# Redesigning an antibody Fv against an AlpA family regulator

The target is an AlpA family transcriptional regulator from Sutterellaceae.

Target sequence: MRKRDRTIPPLGLLMVDVKEAAAMLSIGESTVWKKVKEDPSFPRPVRLSPKCTRFKVDDIRKWVKSVGTGVSA

Starting Fv, with heavy (HC) and light (LC) chains each numbered sequentially: VH: EVQLVESGGGLVQPGGSLRLSCAASGYTFGLYAIHWVRQAPGKGLEWIGGIFPRFKDTIFSPKFKGRFTISADTSKNTAYLQMNSLRAEDTAVYYCARKDVLIGFDYWGQGTLVTVSS VL: DIQMTQSPSSLSASVGDRVTITCRASSSISYYFFHWYQQKPGKAPKLLIYSASLLYSGVPSRFSGSRSGTDFTLTISSLQPEDFATYYCQQSSSTGTFGQGTKVEIK

Computed backbone of the complex, before any changes:
Amino acid sequence: MRKRDRTIPPLGLLMVDVKEAAAMLSIGESTVWKKVKEDPSFPRPVRLSPKCTRFKVDDIRKWVKSVGTGVSA
Amino acid sequence: EVQLVESGGGLVQPGGSLRLSCAASGYTFGLYAIHWVRQAPGKGLEWIGGIFPRFKDTIFSPKFKGRFTISADTSKNTAYLQMNSLRAEDTAVYYCARKDVLIGFDYWGQGTLVTVSS
Amino acid sequence: DIQMTQSPSSLSASVGDRVTITCRASSSISYYFFHWYQQKPGKAPKLLIYSASLLYSGVPSRFSGSRSGTDFTLTISSLQPEDFATYYCQQSSSTGTFGQGTKVEIK
Repeated sequence: MRKRDRTIPPLGLLMVDVKEAAAMLSIGESTVWKKVKEDPSFPRPVRLSPKCTRFKVDDIRKWVKSVGTGVSA
Repeated sequence: EVQLVESGGGLVQPGGSLRLSCAASGYTFGLYAIHWVRQAPGKGLEWIGGIFPRFKDTIFSPKFKGRFTISADTSKNTAYLQMNSLRAEDTAVYYCARKDVLIGFDYWGQGTLVTVSS
Repeated sequence: DIQMTQSPSSLSASVGDRVTITCRASSSISYYFFHWYQQKPGKAPKLLIYSASLLYSGVPSRFSGSRSGTDFTLTISSLQPEDFATYYCQQSSSTGTFGQGTKVEIK
């Protein structure tokens, strides 16, 4: 994936690194990885290359909302 | 309606401690993070840290790590800011704010004043 | 560590003027993590614009935000008496960082 100006991409295509995902959730990076390992419903990381792992912003948003309702989509 | 109400501010001597409370209502407490932001008289906004109550995990500005801690009690819909080893420079209005994942700080309390002086 | 530098620090303008405030990030950030807040004297801040350009609920359409590279701009198309306030930018992509603020005074 080529580096781009992130203010242009549509919402559903925006991806963030683990630090940004942790910031969105107001938790530590280690907590993000713990949730990935321990919670099947937590957003799955997308490996773009061996050294490039991302989370979809839309998956994070959906996950936060689903946790509150007790209902998964 | 969403409401955040800070309490616990007041006058404290240097070296002292104080615990601030942020009582939340009008929404499901565990779905949003609560952050603390302060503002010294005549100065700008300064981010302190936050907690996502369901995880009880916290994040902090490096400036405050070690002296300040953040906690939450989900049975009381309340977040706390514990401040220790207070200094005159900690004099400020302390706000709590709710953080939505994408929107930023969408609701704020009205603030509570902390004055650190002899 | 991303620094947010606002300019100008203060300005005076007349009702009806177009006002522009700039916030520069020290490194690239995604627009989703950039927000503008308004704070009136003695009051808590209020969210104006989130994700660089989206108006928060209830915010008048005279407010707009845009991005060019690492420069983010808040524009008030026709300044009103109630717009006397201090405006803060914020990035939230790693830790929360606010700009130092821009005070807008009505002549």

All structures here were predicted, and each effect came from comparing modelled interfaces rather than from measurement.

## Trial 1

HC F55L changed a CDR-H2 residue that lay against the target's I27, K35 and W63. It was predicted to stabilize the complex and gave the new working design. Leucine kept the same partners, while HC F52 moved from target L25 to W63. The smaller side chain may have covered this largely hydrophobic patch with less crowding.

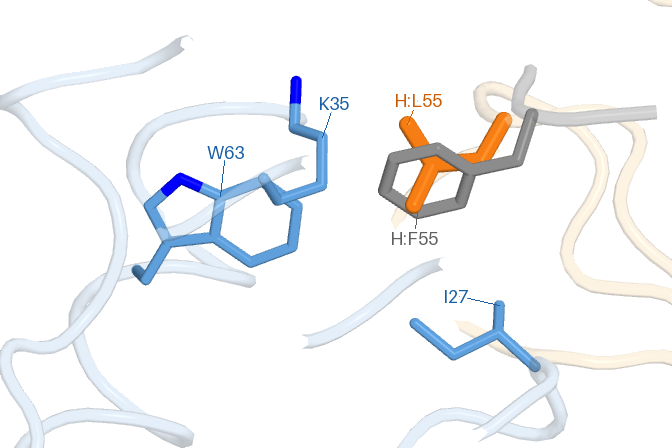
HC F55L beside target I27, K35 and W63, with the old side chain gray, the new one orange and target residues blue. The close-ups each come from a single predicted structure, whose polar contacts are dashed; some don't hold up in repeat predictions, and the text doesn't count them.

## Trial 2

HC F52M/I59Q/V101T came with LC F33L. On the target, HC F52 had touched I27 and W63, HC I59 S26 and I27, HC V101 M24, and LC F33 V16, E20 and M24. The set was predicted to destabilize the complex greatly and was dropped. The pose shifted, HC M52 reached only S26, and LC L33 kept only E20. Lost hydrophobic cover probably contributed, though no single change could be blamed.

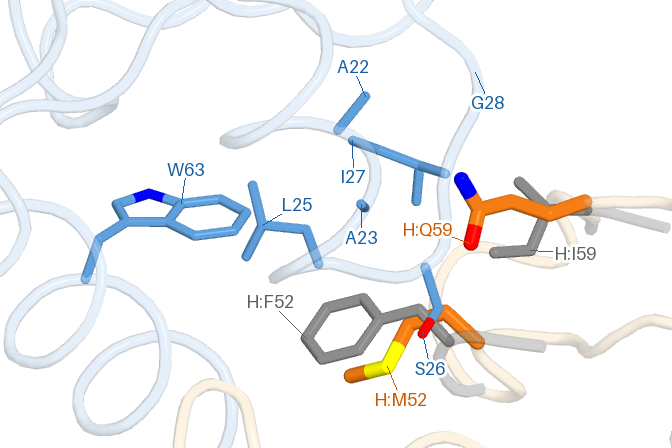
HC I59Q/F52M near target L25, S26, I27 and W63.

## Trial 3

LC Y31F removed the hydroxyl from a CDR-L1 tyrosine resting on target I8. Predicted stability was essentially unchanged, so tyrosine stayed. Phenylalanine made no lasting contact, while LC L54 picked up target P9, suggesting that the I8 contact was minor or replaceable.

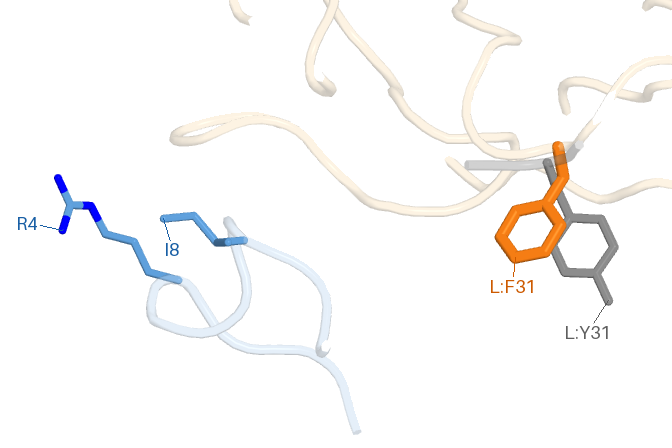
LC Y31F with target R4 and I8.

## Trial 4

HC F52V/V101F was paired with LC S51F. HC F52 had met target I27 and W63, HC V101 had met M24, and LC S51 had no regular partner. The combination was predicted to destabilize the complex and was set aside. HC F101 added target R61 and V64, and LC F51 found I8 and L11, but HC V52 only grazed the surface. In the shifted pose, HC D57 lost its hydrogen bonds to target G28 and T31, which may have outweighed the added packing.

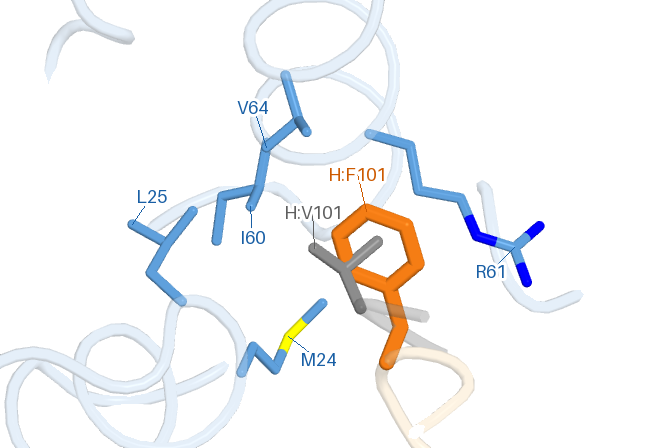
HC V101F among target M24, L25, I60, R61 and V64.

## Trial 5

HC D57N altered a CDR-H2 aspartate that sat against target I27 and T31 and hydrogen-bonded to T31 and the G28 backbone. This lone change was predicted to destabilize the complex severely, and aspartate was retained. Asparagine made the same contacts, so these did not explain the loss. One possibility is that a charged carboxylate accepts those hydrogen bonds more strongly than a neutral amide.

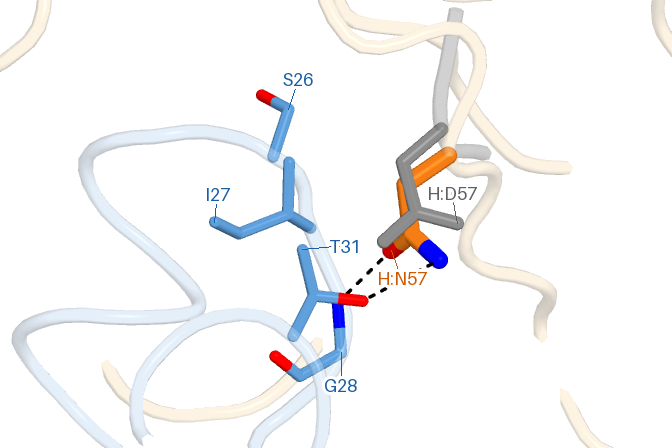
HC D57N next to target I27, G28 and T31.

## Trial 6

HC F52Y/K99D was combined with LC Y31R/S51T. HC F52 had contacted target I27 and W63, HC K99 had hydrogen-bonded to the M24 backbone, and LC Y31 had touched I8, while LC S51 lacked a steady partner. A large destabilization was predicted, and the variant was discarded. It could not be placed reliably on the target, leaving no contacts to interpret. The charge reversal at HC 99 was one suspect, since aspartate cannot donate a hydrogen bond to a backbone carbonyl.

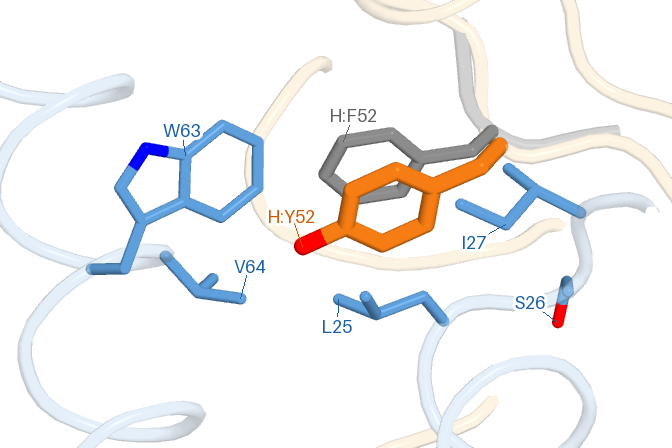
HC F52Y, overlaid on the earlier design's pose, near target L25, I27 and W63.

## Trial 7

HC F52L/R54L/K99F came with LC Y32I. The target partners had been I27 and W63 for HC F52, V67 for HC R54, the M24 backbone for HC K99, and L11 and L14 for LC Y32. The complex was predicted to be about as stable as before, and the working design stood. The pose moved: LC I32 met target L14 and V57, HC F99 replaced the hydrogen bond with packing against M24, and both HC 52 and HC 55 lost W63. Gains and losses may have cancelled.

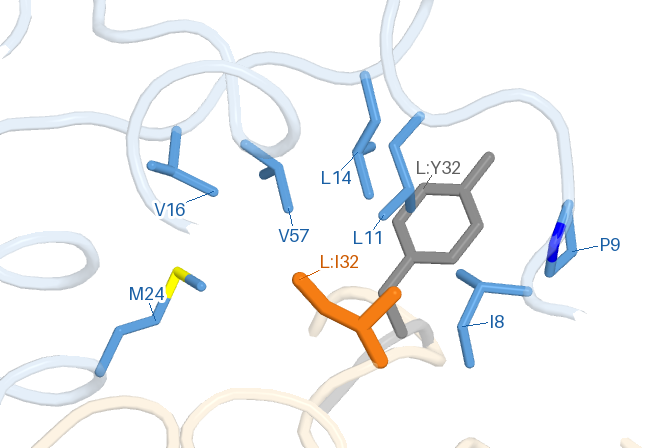
LC Y32I with target L11, L14 and V57.

## Trial 8

HC L31I/R54L was joined by LC Y32I. HC L31 had lain against target V64 and K65, HC R54 against V67, and LC Y32 against L11 and L14. Together they were predicted to stabilize the complex, and all were carried forward. HC I31 covered target V64, V67 and G68, HC L54 kept V67, and LC I32 kept L14. Aliphatic side chains plausibly suited these nonpolar partners. The comparison with trial 7 did not isolate HC L31I, because HC 52 and HC 99 also differed.

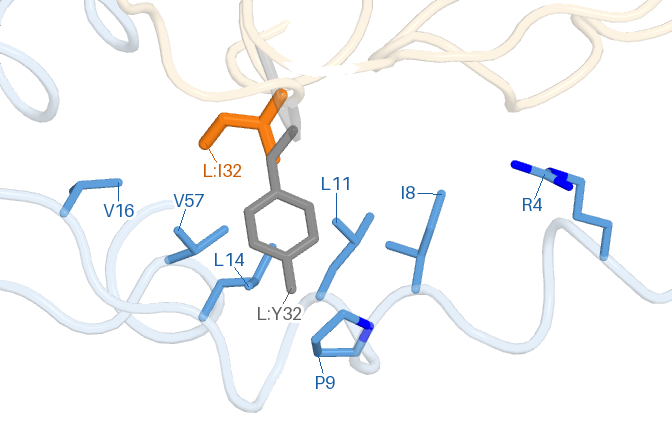
LC Y32I near target P9, L11, L14 and V57.

## Trial 9

HC Y32F/L54I was tried with LC Y31R. HC Y32 had no consistent contact, HC L54 touched target V67, and LC Y31 touched I8. Little change in stability was predicted, and none was adopted. HC F32 stayed unengaged, HC I54 held V67, and LC R31 only brushed I8 and P9. These positions appeared tolerant, making LC Y31R an unlikely sole cause of the result in trial 6.

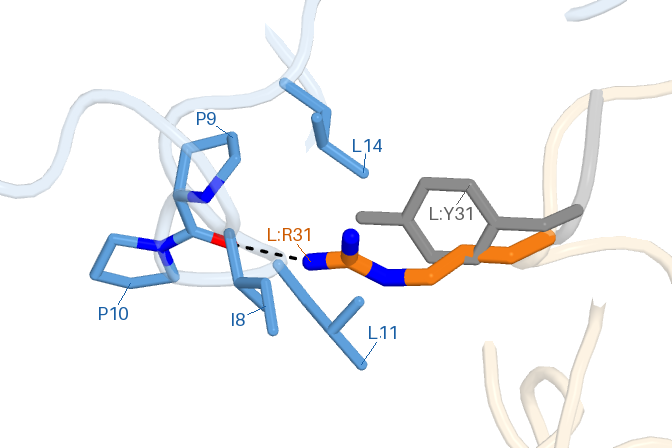
LC Y31R alongside target I8 and P9.

## Trial 10

HC L55I/I59M/V101M changed residues that had contacted, respectively, the target's I27, K35 and W63; S26 and I27; and M24 and R61. The trio was predicted to destabilize the complex and was not kept. HC M101 gained target V64, but HC I55 lost K35, HC M59 lost I27, and the HC K99 hydrogen bond moved from M24 to A23. A looser CDR-H2 fit may have been responsible.

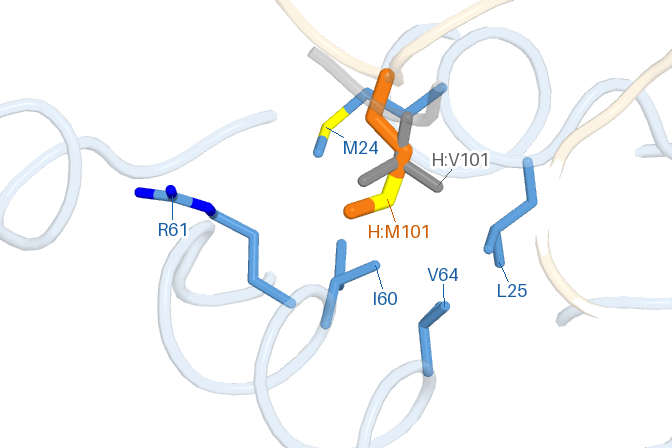
HC V101M with target M24, R61 and V64.

## Trial 11

LC S51T/S53G/L55G altered CDR-L2, where LC S53 skimmed target I8 and the other two had no steady partners. The predicted effect on stability was negligible, so the working design remained. LC T51 met target P9, and the glycines made no lasting contact. HC L102 gained target I8 and HC I103 gained R6, but R6 also came near the like-charged HC R98, perhaps offsetting any benefit.

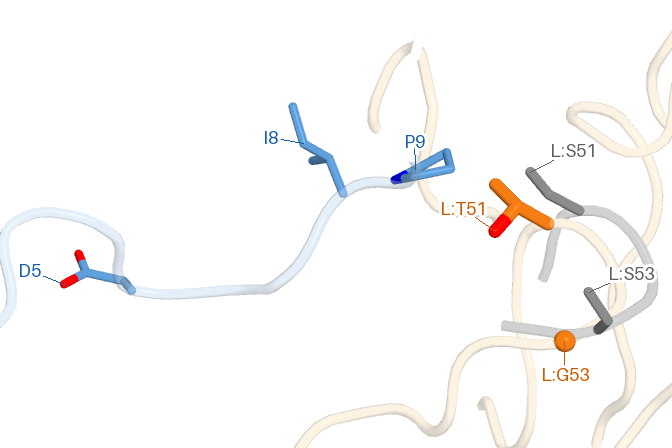
LC S51T/S53G near target D5, I8 and P9.

## Trial 12

HC I59Y/V101W accompanied LC Y31L/F33N. On the target, HC I59 had touched S26 and I27, HC V101 M24 and R61, LC Y31 I8, and LC F33 E20 and M24. These changes were predicted to destabilize the complex sharply and were abandoned. HC W101 spread across target M24, L25, V64 and K65, yet HC Y59 and LC N33 made only glancing contact, and LC L31 disengaged. As in trial 2, losing the LC 33 ring from M24 may have been costly.

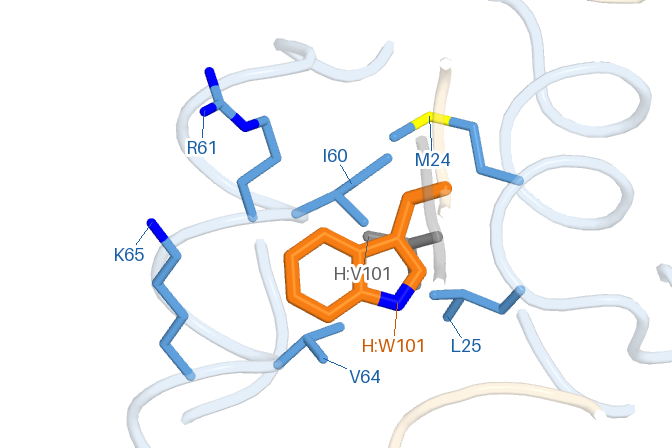
HC V101W against target M24, L25, V64 and K65.

## Trial 13

HC L102P was combined with LC S51R/L55Y. HC L102, in CDR-H3, had nestled among target L11, M24, V57 and R61, while neither LC residue had a regular contact. The prediction was a destabilized complex, so the changes were left behind. HC P102 lost V57 and R61. LC R51 touched target L11 and hydrogen-bonded to the P9 backbone, and LC Y55 reached R2. These additions probably could not make up for a short, rigid proline in leucine's place.

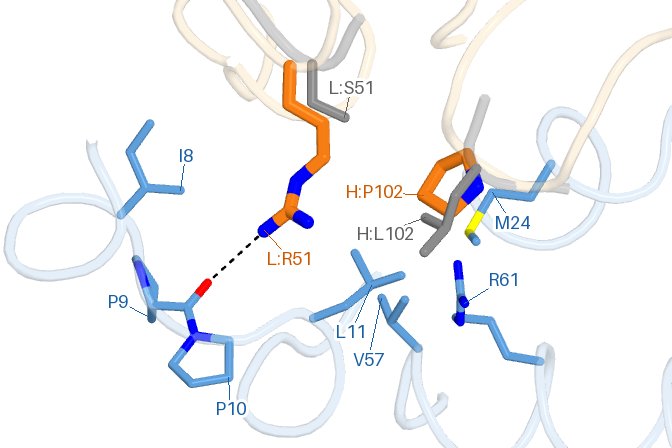
HC L102P and LC S51R with target P9, L11, M24, V57 and R61.

## Trial 14

HC L54A/V101I/I103L changed the leucine on target V67, the valine on M24 and R61, and an isoleucine with no steady contact. The set was predicted to leave stability much the same and was not taken up. HC A54 nearly lost V67, HC I101 added target I60, and HC L103 remained unengaged. A small loss and a small gain may have balanced.

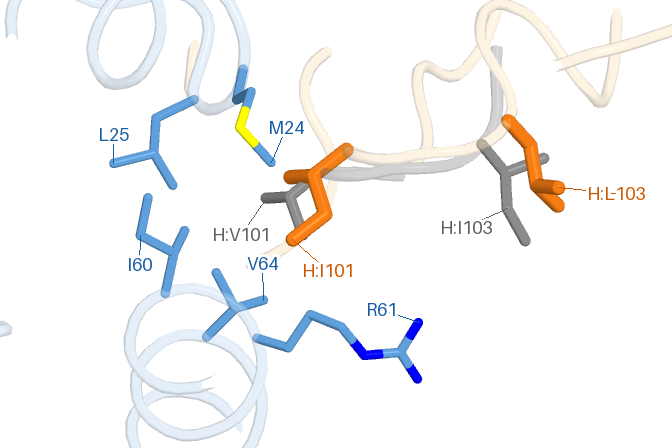
HC V101I/I103L near target M24, I60 and R61.

## Trial 15

HC A33G/F52L came with LC S30L/S92T. HC F52 had rested on target L25 and I27, while HC A33, LC S30 and LC S92 only grazed S26, E20 and A23, respectively. The set was predicted to stabilize the complex and became the working design. In a shifted pose, HC L52 kept its partners and formed a backbone hydrogen bond with target S26, as HC T58 did with G28. LC L30 met target L14, and LC Y31 hydrogen-bonded to the P10 backbone, while HC G33 and LC T92 stayed marginal. Closer backbone pairing and added hydrophobic contact likely helped, though no change was isolated.

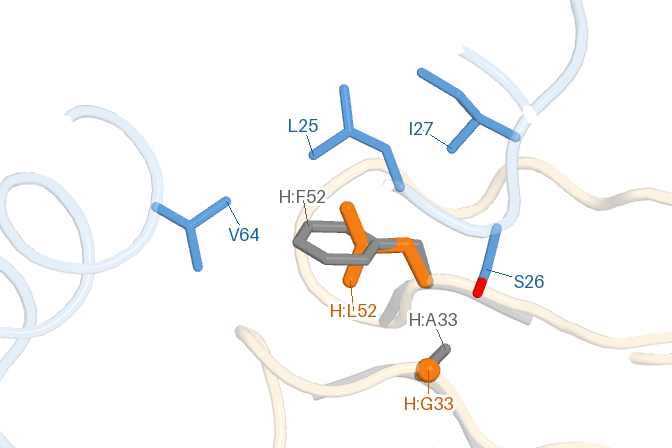
HC F52L/A33G beside target L25, S26 and I27.

## What this target wants from a binder

The best design came from trial 15 and carried HC L31I/A33G/F52L/R54L/F55L and LC S30L/Y32I/S92T. It was predicted to form a much more stable complex than the starting Fv, with a confidently modelled interface.

Final sequence: VH: EVQLVESGGGLVQPGGSLRLSCAASGYTFGIYGIHWVRQAPGKGLEWIGGILPLLKDTIFSPKFKGRFTISADTSKNTAYLQMNSLRAEDTAVYYCARKDVLIGFDYWGQGTLVTVSS VL: DIQMTQSPSSLSASVGDRVTITCRASSSILYIFFHWYQQKPGKAPKLLIYSASLLYSGVPSRFSGSRSGTDFTLTISSLQPEDFATYYCQQTSSTGTFGQGTKVEIK

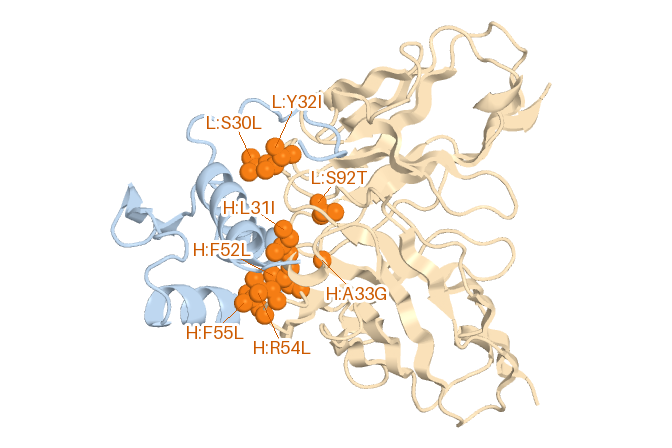
The final complex, with the target pale blue, the binder pale orange and side chains that differ from the start as orange spheres.

The predictions favored hydrogen bonds along the target's S26 to T31 stretch, from HC H35, the CDR-H2 backbone and above all aspartate at HC 57. Around them, they favored medium-sized aliphatic side chains: leucine at HC 52 and HC 55 against target I27, and isoleucine at HC 31 and leucine at HC 54 against the helix bearing V64 and V67.

Around target M24, the best models kept HC K99 bonded to the backbone, with HC V101 and LC F33 against the residue, and HC L102 nearby on L11 and R61. Target L14 was covered by leucine at LC 30 and isoleucine at LC 32. LC 31 and CDR-L2 appeared more forgiving.

The clearest change to avoid was HC D57N. Evidence from combined changes also argued against replacing LC F33 or HC I59, putting proline at HC 102 or aspartate at HC 99, and enlarging HC 101 beyond isoleucine. Extra contacts did not reliably improve predicted stability when established ones were lost.